Client: The target is an HpcH/HpaI aldolase/citrate lyase domain-containing protein from Paenibacillus: MTEQRNASLTAEKLKRREKLFGTMISCITWTGIVPLLAKRKLDFAIFELEHNHYDWSELEALLRTANMTGLTAFVRVTDIAYHQVSKVLDLGADGVLIPRIERLEQLEQVIDMVRLPPRGKKGVGGYDFAVDDLQEKIARYNKEKQILIQVESPQAAESLDKMLETGEVAGAIVGPYDMSVSLGIPGQFDHPRFRETVMDIIRICDRHRVSCGMFMGGEADMRHWRAQGMNIIWSGSDLGCLLDGYNRLCDMVDKVD

The starting design is an 82-residue minibinder: SERIKEIKSNIIKELEKVRNAHRKANGDDDDEAEKWLKEAKEIINDVDDDEVDDVDLVSLGLDLIYGFIASNPKLAAYLSSQ

Folding the sequences together gives this model.
């Protein structure tokens, strides 16, 4: 029987630009959320660090639980800093999502924080490196850990071609709210400038054979952008889904007598 | 139950990583981690696939891992120094 980690399957889907679905875990610290989500047809979860709801021990338990269930776990860091980027990988993350990246030089810093020598400057950390063949483990680690970037401003879109030329980016994810604000058309996702900007991002990713996606809330948007070439669907969050569930119950009870 | 067997296999892989880290922290001639690993594998494998839910199984895996780390000061220090 061949046992294959979900993280390995998700990495292959990223390379092949196959359809991927993932969600956000932003506030729940109970590790049981991970196996509950792993029962669904999810390719990944993104753990959100920008909130003050996770300390390092809480995040580690969630990430190791993801490893145990086979759910691919990415972490969205809050800034380009060694103590976040390298640390979450040591805690068991399968990759990082970098928000508000706009320049090639910022990506070069991220590469140094994610990759072990000779590809970068990350130190060896955590219990994953207690192995007999360290050289082989380093080579596998540098192939398996994923860098995802958010494209959420026109400057990021202008730099994207150069960033993807590095060969280090596994996927680019449009941040639609921040993109619309940066374009001066906040919340206007049907505006021609928003849609043309997203199309340009898709075309750049296609030229480099890099996975492209967006945070999407509705089926119509998912169908549209899938038809245009996006393969990463990022949708929903633990808090949002919980609230939607209770809102539906409240609406139901209001109709009973 | 195929999902439960997969989770058991993944937990065992994490247990093996912890055994390896103990060897790095304490030296090659220490058999404490091998004894722990054997016992931890028996505990995981003895759980009834049809009776356990995956939340409880993952919690057991975390308890085995972090219980062992907490009881081994050299291992805990090694992991903290990374």

Where do they meet?

Consultant: Binder helix 1 runs past target Met68 and the loop carrying Tyr127, Asp128 and Ala130. Helix 3 lies against target Trp30 to Lys39 and Glu60 to Met68, while helix 4 reaches Tyr127. All structures and binding effects here are computed, not measured.

Client: The first candidate has binder mutations p.Asn10Val and p.Leu62Ile. Asn10, in helix 1, packs against target Met68 and hydrogen-bonds to its backbone; Leu62, in helix 3, touches target Thr31 and Met68.

Consultant: The pair is predicted to weaken binding, and no reliable pose emerges. Valine cannot make that side-chain hydrogen bond, and isoleucine branches closer to the backbone; either might matter.

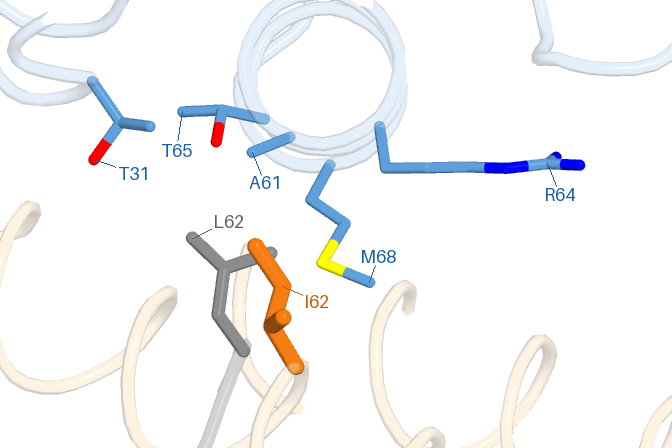
Binder p.Leu62Ile near target Thr31 and Met68, with the old side chain gray, the new one orange and target residues blue. The close-ups each come from a single predicted structure, whose polar contacts are dashed; the discussion ignores those that don't recur across predictions.

Client: What about p.Ile7Thr with p.Ala21Arg, both in helix 1? Ile7 grazes target Met68 and Thr69, and Ala21 rests on target Tyr127.

Consultant: This candidate is less likely to bind, by the model, and its placement is uncertain. Arginine may crowd Tyr127, though the more polar Thr7 could also contribute.

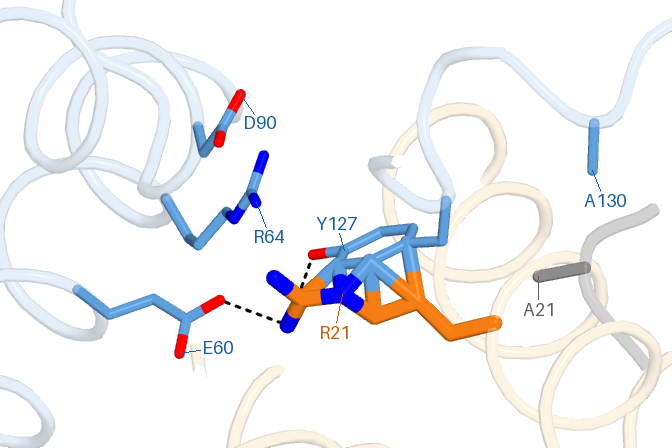
Binder p.Ala21Arg near target Tyr127 and Ala130.

Client: And p.Ile11Phe with p.Lys17Ile, in the same helix? Ile11 contacts target Met68; Lys17 lies against target Tyr127 and forms a salt bridge with Asp128.

Consultant: The modelled interface deteriorates, leaving no dependable pose. Either the loss of lysine's charge or phenylalanine's extra bulk could be responsible.

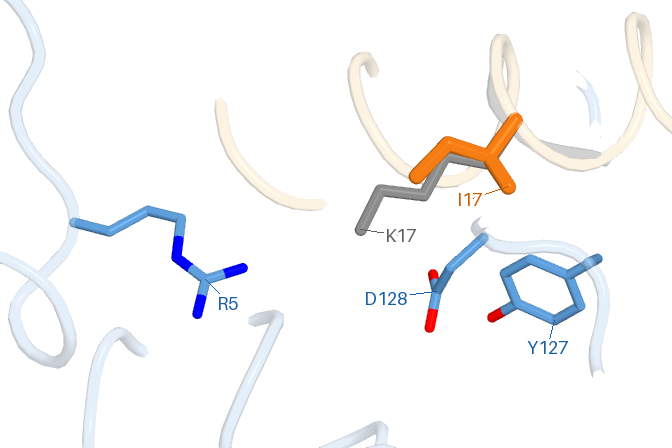
Binder p.Lys17Ile overlaid on the earlier pose, near target Tyr127 and Asp128.

Client: How does p.Lys13Arg fare? Lys13, in helix 1, makes a salt bridge with target Glu3.

Consultant: It is predicted to be neutral. Arginine keeps the bridge, so either positive side chain seems adequate. The start remains the working design, the best so far.

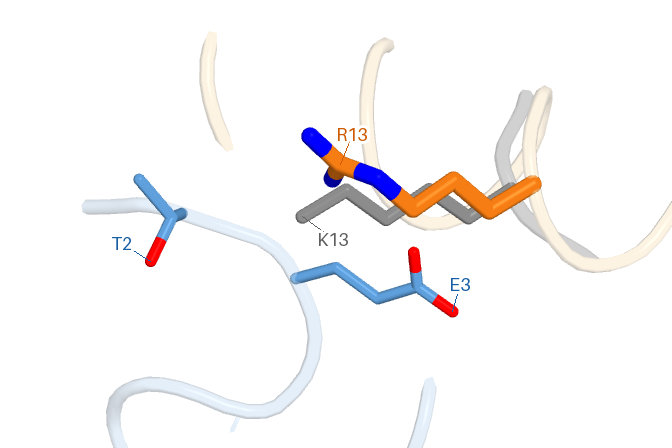
Binder p.Lys13Arg beside target Thr2 and Glu3.

Client: Consider p.Leu79Val with p.Gln82Ser. Leu79, in helix 4, leans on target Tyr127, and the terminal Gln82 on target Gly125.

Consultant: The modelled interface improves, making this the working design. Val79 still meets Tyr127 and adds a backbone-to-backbone hydrogen bond with target Gly126, while Ser82 only brushes Asp90 and Val124 to Gly126. Smaller side chains may let the backbones approach, but neither mutation can be credited alone.

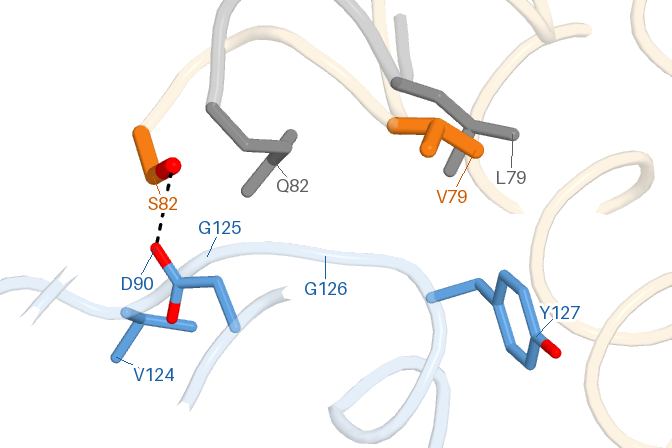
Binder p.Leu79Val and p.Gln82Ser beside target Asp90 and Val124 to Tyr127.

Client: What of p.Lys13Val with p.Leu62His? Lys13 now only skims target Glu3 and Arg5, while Leu62 nestles against target Thr31, Ala61 and Met68.

Consultant: They are predicted to be deleterious. Val13 has no lasting contact. His62 keeps Ala61 and Met68 and hydrogen-bonds to target Thr65, but loses Thr31; binder Glu14 also loses its hydrogen bond to target Tyr127. A polar ring may suit this largely nonpolar patch poorly, though Val13 could share the blame.

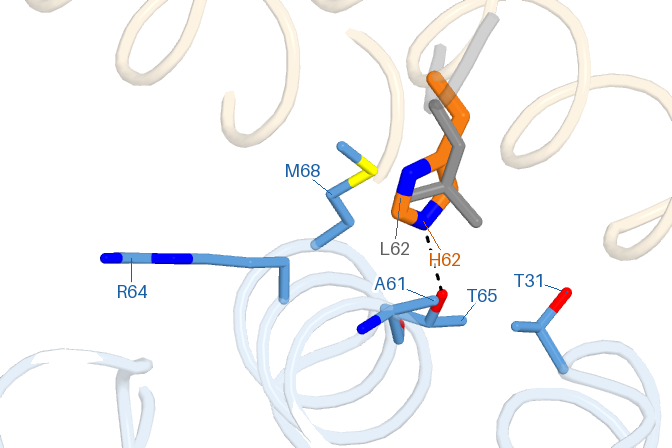
Binder p.Leu62His among target Thr31, Ala61, Thr65 and Met68.

Client: Then p.Ser9Thr with p.Lys24Glu, in helix 1? Ser9 has no stable partner at this point, and Lys24 touches target Ala130.

Consultant: Predicted binding is essentially unchanged, so neither is kept. Thr9 stays unengaged and Glu24 still touches Ala130, suggesting that this contact depends little on charge.

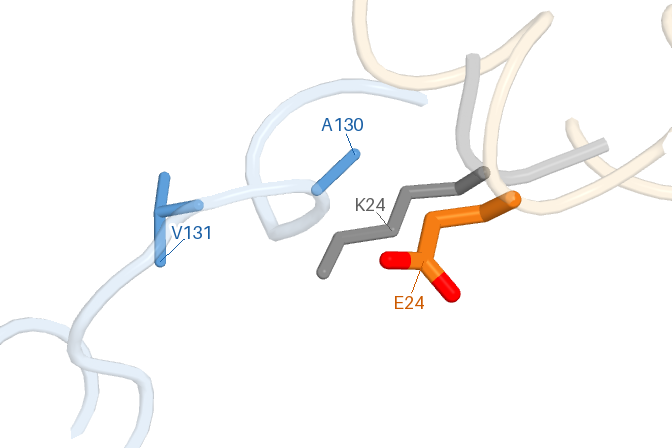
Binder p.Lys24Glu near target Ala130 and Val131.

Client: How about p.Ser9Lys with p.Val58Thr? Ser9 is still unengaged; Val58, in helix 3, sits against target Pro35, Thr65 and Met68.

Consultant: This candidate is more likely to bind, by the model, and becomes the working design. Lys9 finds no regular partner, Thr58 keeps Thr65 and Met68 but loses Pro35, and binder Arg3 now lies near the like-charged target Lys39. These contacts do not explain the gain.

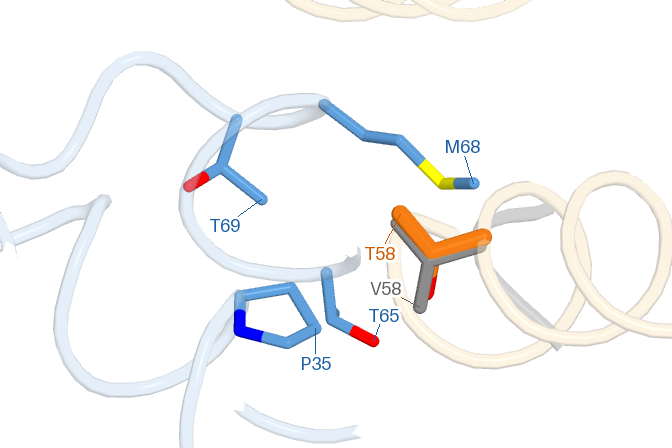
Binder p.Val58Thr near target Pro35, Thr65 and Met68.

Client: What happens with p.Arg3Trp and p.Glu6Tyr, early in helix 1? Arg3 presses against target Lys39, and Glu6 has no consistent contact.

Consultant: Together they are predicted to strengthen binding, and both carry forward. Trp3 spreads over target Ala38, Lys39 and Thr69, while Tyr6 meets target Gln4 and hydrogen-bonds to the Arg5 backbone. Binder Asp54 regains a salt bridge with Lys39. Added packing and relief of charge repulsion are both plausible causes.

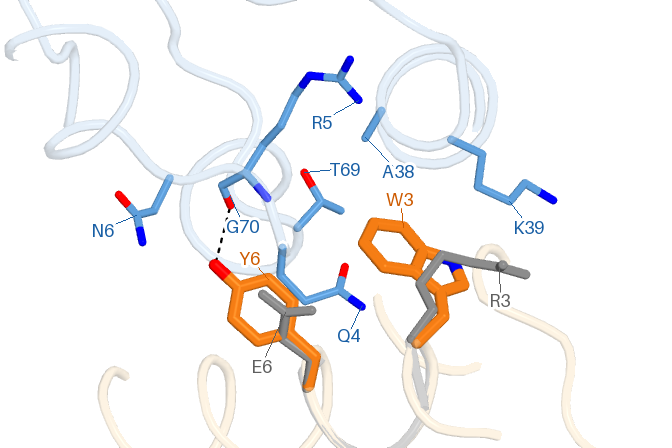
Binder p.Arg3Trp and p.Glu6Tyr near target Gln4, Arg5, Ala38, Lys39 and Thr69.

Client: And p.Asn10Ser with p.Ala21Gly? Asn10 still hydrogen-bonds to the target Met68 backbone, and Ala21 still rests on target Tyr127.

Consultant: The modelled interface deteriorates sharply, with no trustworthy pose. Serine may be too short for the bond, while glycine removes a packing methyl group and tends to loosen helices. Their effects cannot be separated.

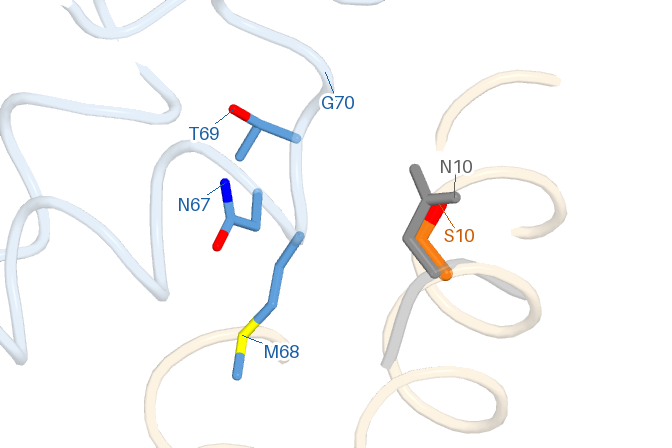
Binder p.Asn10Ser overlaid on the earlier pose, near target Asn67 to Gly70.

Client: What does p.Tyr66Glu do? Tyr66, in helix 3, lies against target Glu60 and hydrogen-bonds to it.

Consultant: It is predicted to be neutral and is not kept. Glu66 merely grazes target Ala61, so the Glu60 contact appears dispensable in this design.

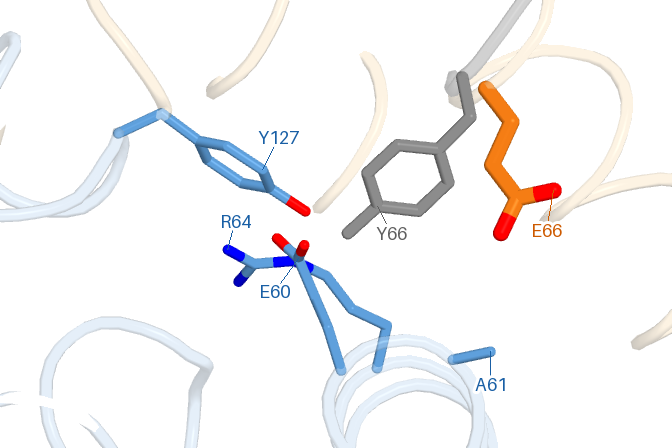
Binder p.Tyr66Glu near target Glu60 and Ala61.

Client: And p.Glu14Lys? Glu14, in helix 1, forms a salt bridge with target Arg64 and a hydrogen bond with Tyr127, but sits near the negative Asp128.

Consultant: This candidate is far less likely to bind, by the model, and has no convincing placement. Repulsion between lysine and Arg64 is a likely reason.

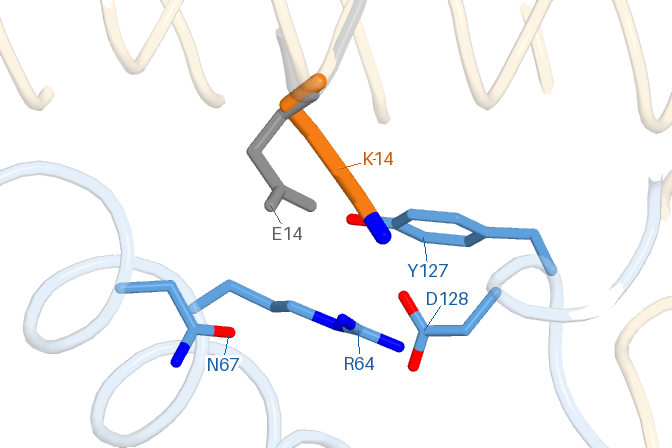
Binder p.Glu14Lys overlaid on the earlier pose, near target Arg64, Tyr127 and Asp128.

Client: What about p.Glu14Leu, replacing that same glutamate beside target Arg64, Tyr127 and Asp128?

Consultant: It is predicted to be beneficial and joins the working design. Leu14 packs against target Met68, and binder Tyr66 gains a hydrogen bond to Tyr127, although binder Lys17 now lies near the positive target Lys137. Nonpolar packing, with no charge facing Asp128, seems to outweigh the salt bridge. Lysine's problem was therefore probably more than losing that bridge.

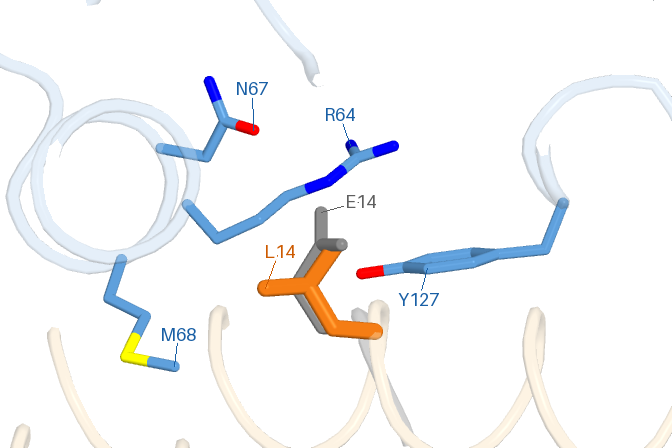
Binder p.Glu14Leu near target Arg64, Met68 and Tyr127.

Client: How do p.Ile7Lys and p.Tyr66Ala fare? Ile7 lightly touches target Met68; Tyr66 now hydrogen-bonds to target Glu60 and Tyr127.

Consultant: They are predicted to weaken binding greatly, and the pose becomes unreliable. Lysine may disturb the nonpolar surroundings of Met68, or Tyr66 may matter more now than when glutamate replaced it.

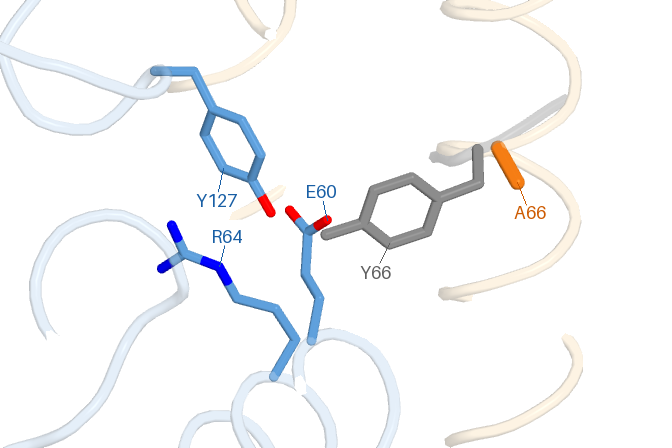
Binder p.Tyr66Ala overlaid on the earlier pose, near target Glu60, Arg64 and Tyr127.

Client: And the reversion p.Trp3Arg? Trp3 covers target Ala38, Lys39 and Thr69.

Consultant: The modelled interface is about as good, so Trp3 stays. Arg3 touches Lys39 and hydrogen-bonds to the Ala38 backbone, while binder Asp54 loses its salt bridge. Tryptophan thus seems optional here, hinting that Tyr6 contributed to their joint gain.

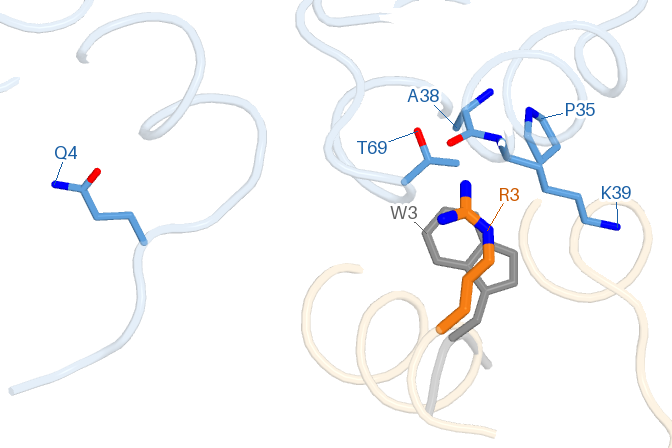
Binder p.Trp3Arg near target Ala38, Lys39 and Thr69.

Client: Which design is best overall?

Consultant: The one carrying p.Arg3Trp, p.Glu6Tyr, p.Ser9Lys, p.Glu14Leu, p.Val58Thr, p.Leu79Val and p.Gln82Ser. Its interface is confidently modelled, and it is predicted to be far more likely to bind than the start: SEWIKYIKKNIIKLLEKVRNAHRKANGDDDDEAEKWLKEAKEIINDVDDDEVDDVDLTSLGLDLIYGFIASNPKLAAYVSSS

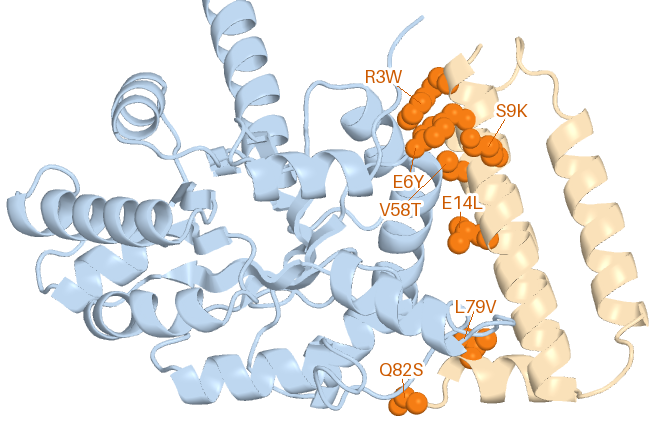
The final complex, with the target pale blue, the binder pale orange and side chains that differ from the start as orange spheres.

Client: So what does this target want from a binder?

Consultant: The predictions favor mostly nonpolar packing around target Met68, from binder Ile11, Leu14, Thr58 and Leu62, with Asn10 bonding to its backbone. Leucine at 14 is the clearest gain from a single mutation.

At target Tyr127, they favor compact nonpolar side chains, as in binder Val18, Ala21 and Val79, with Ile69 and the Tyr66 hydrogen bond alongside. Binder Lys17 supplies a positive partner for target Asp128, and Asp54 a negative one for Lys39. At the edge, they favor aromatics at binder positions 3 and 6 as a pair, though arginine also serves at 3.

They argue most clearly against lysine at 14. They also discourage replacing binder Ile7, Asn10, Ile11, Lys17, Ala21 or Leu62, or cutting Tyr66 back to alanine, although those warnings all rest on paired mutations.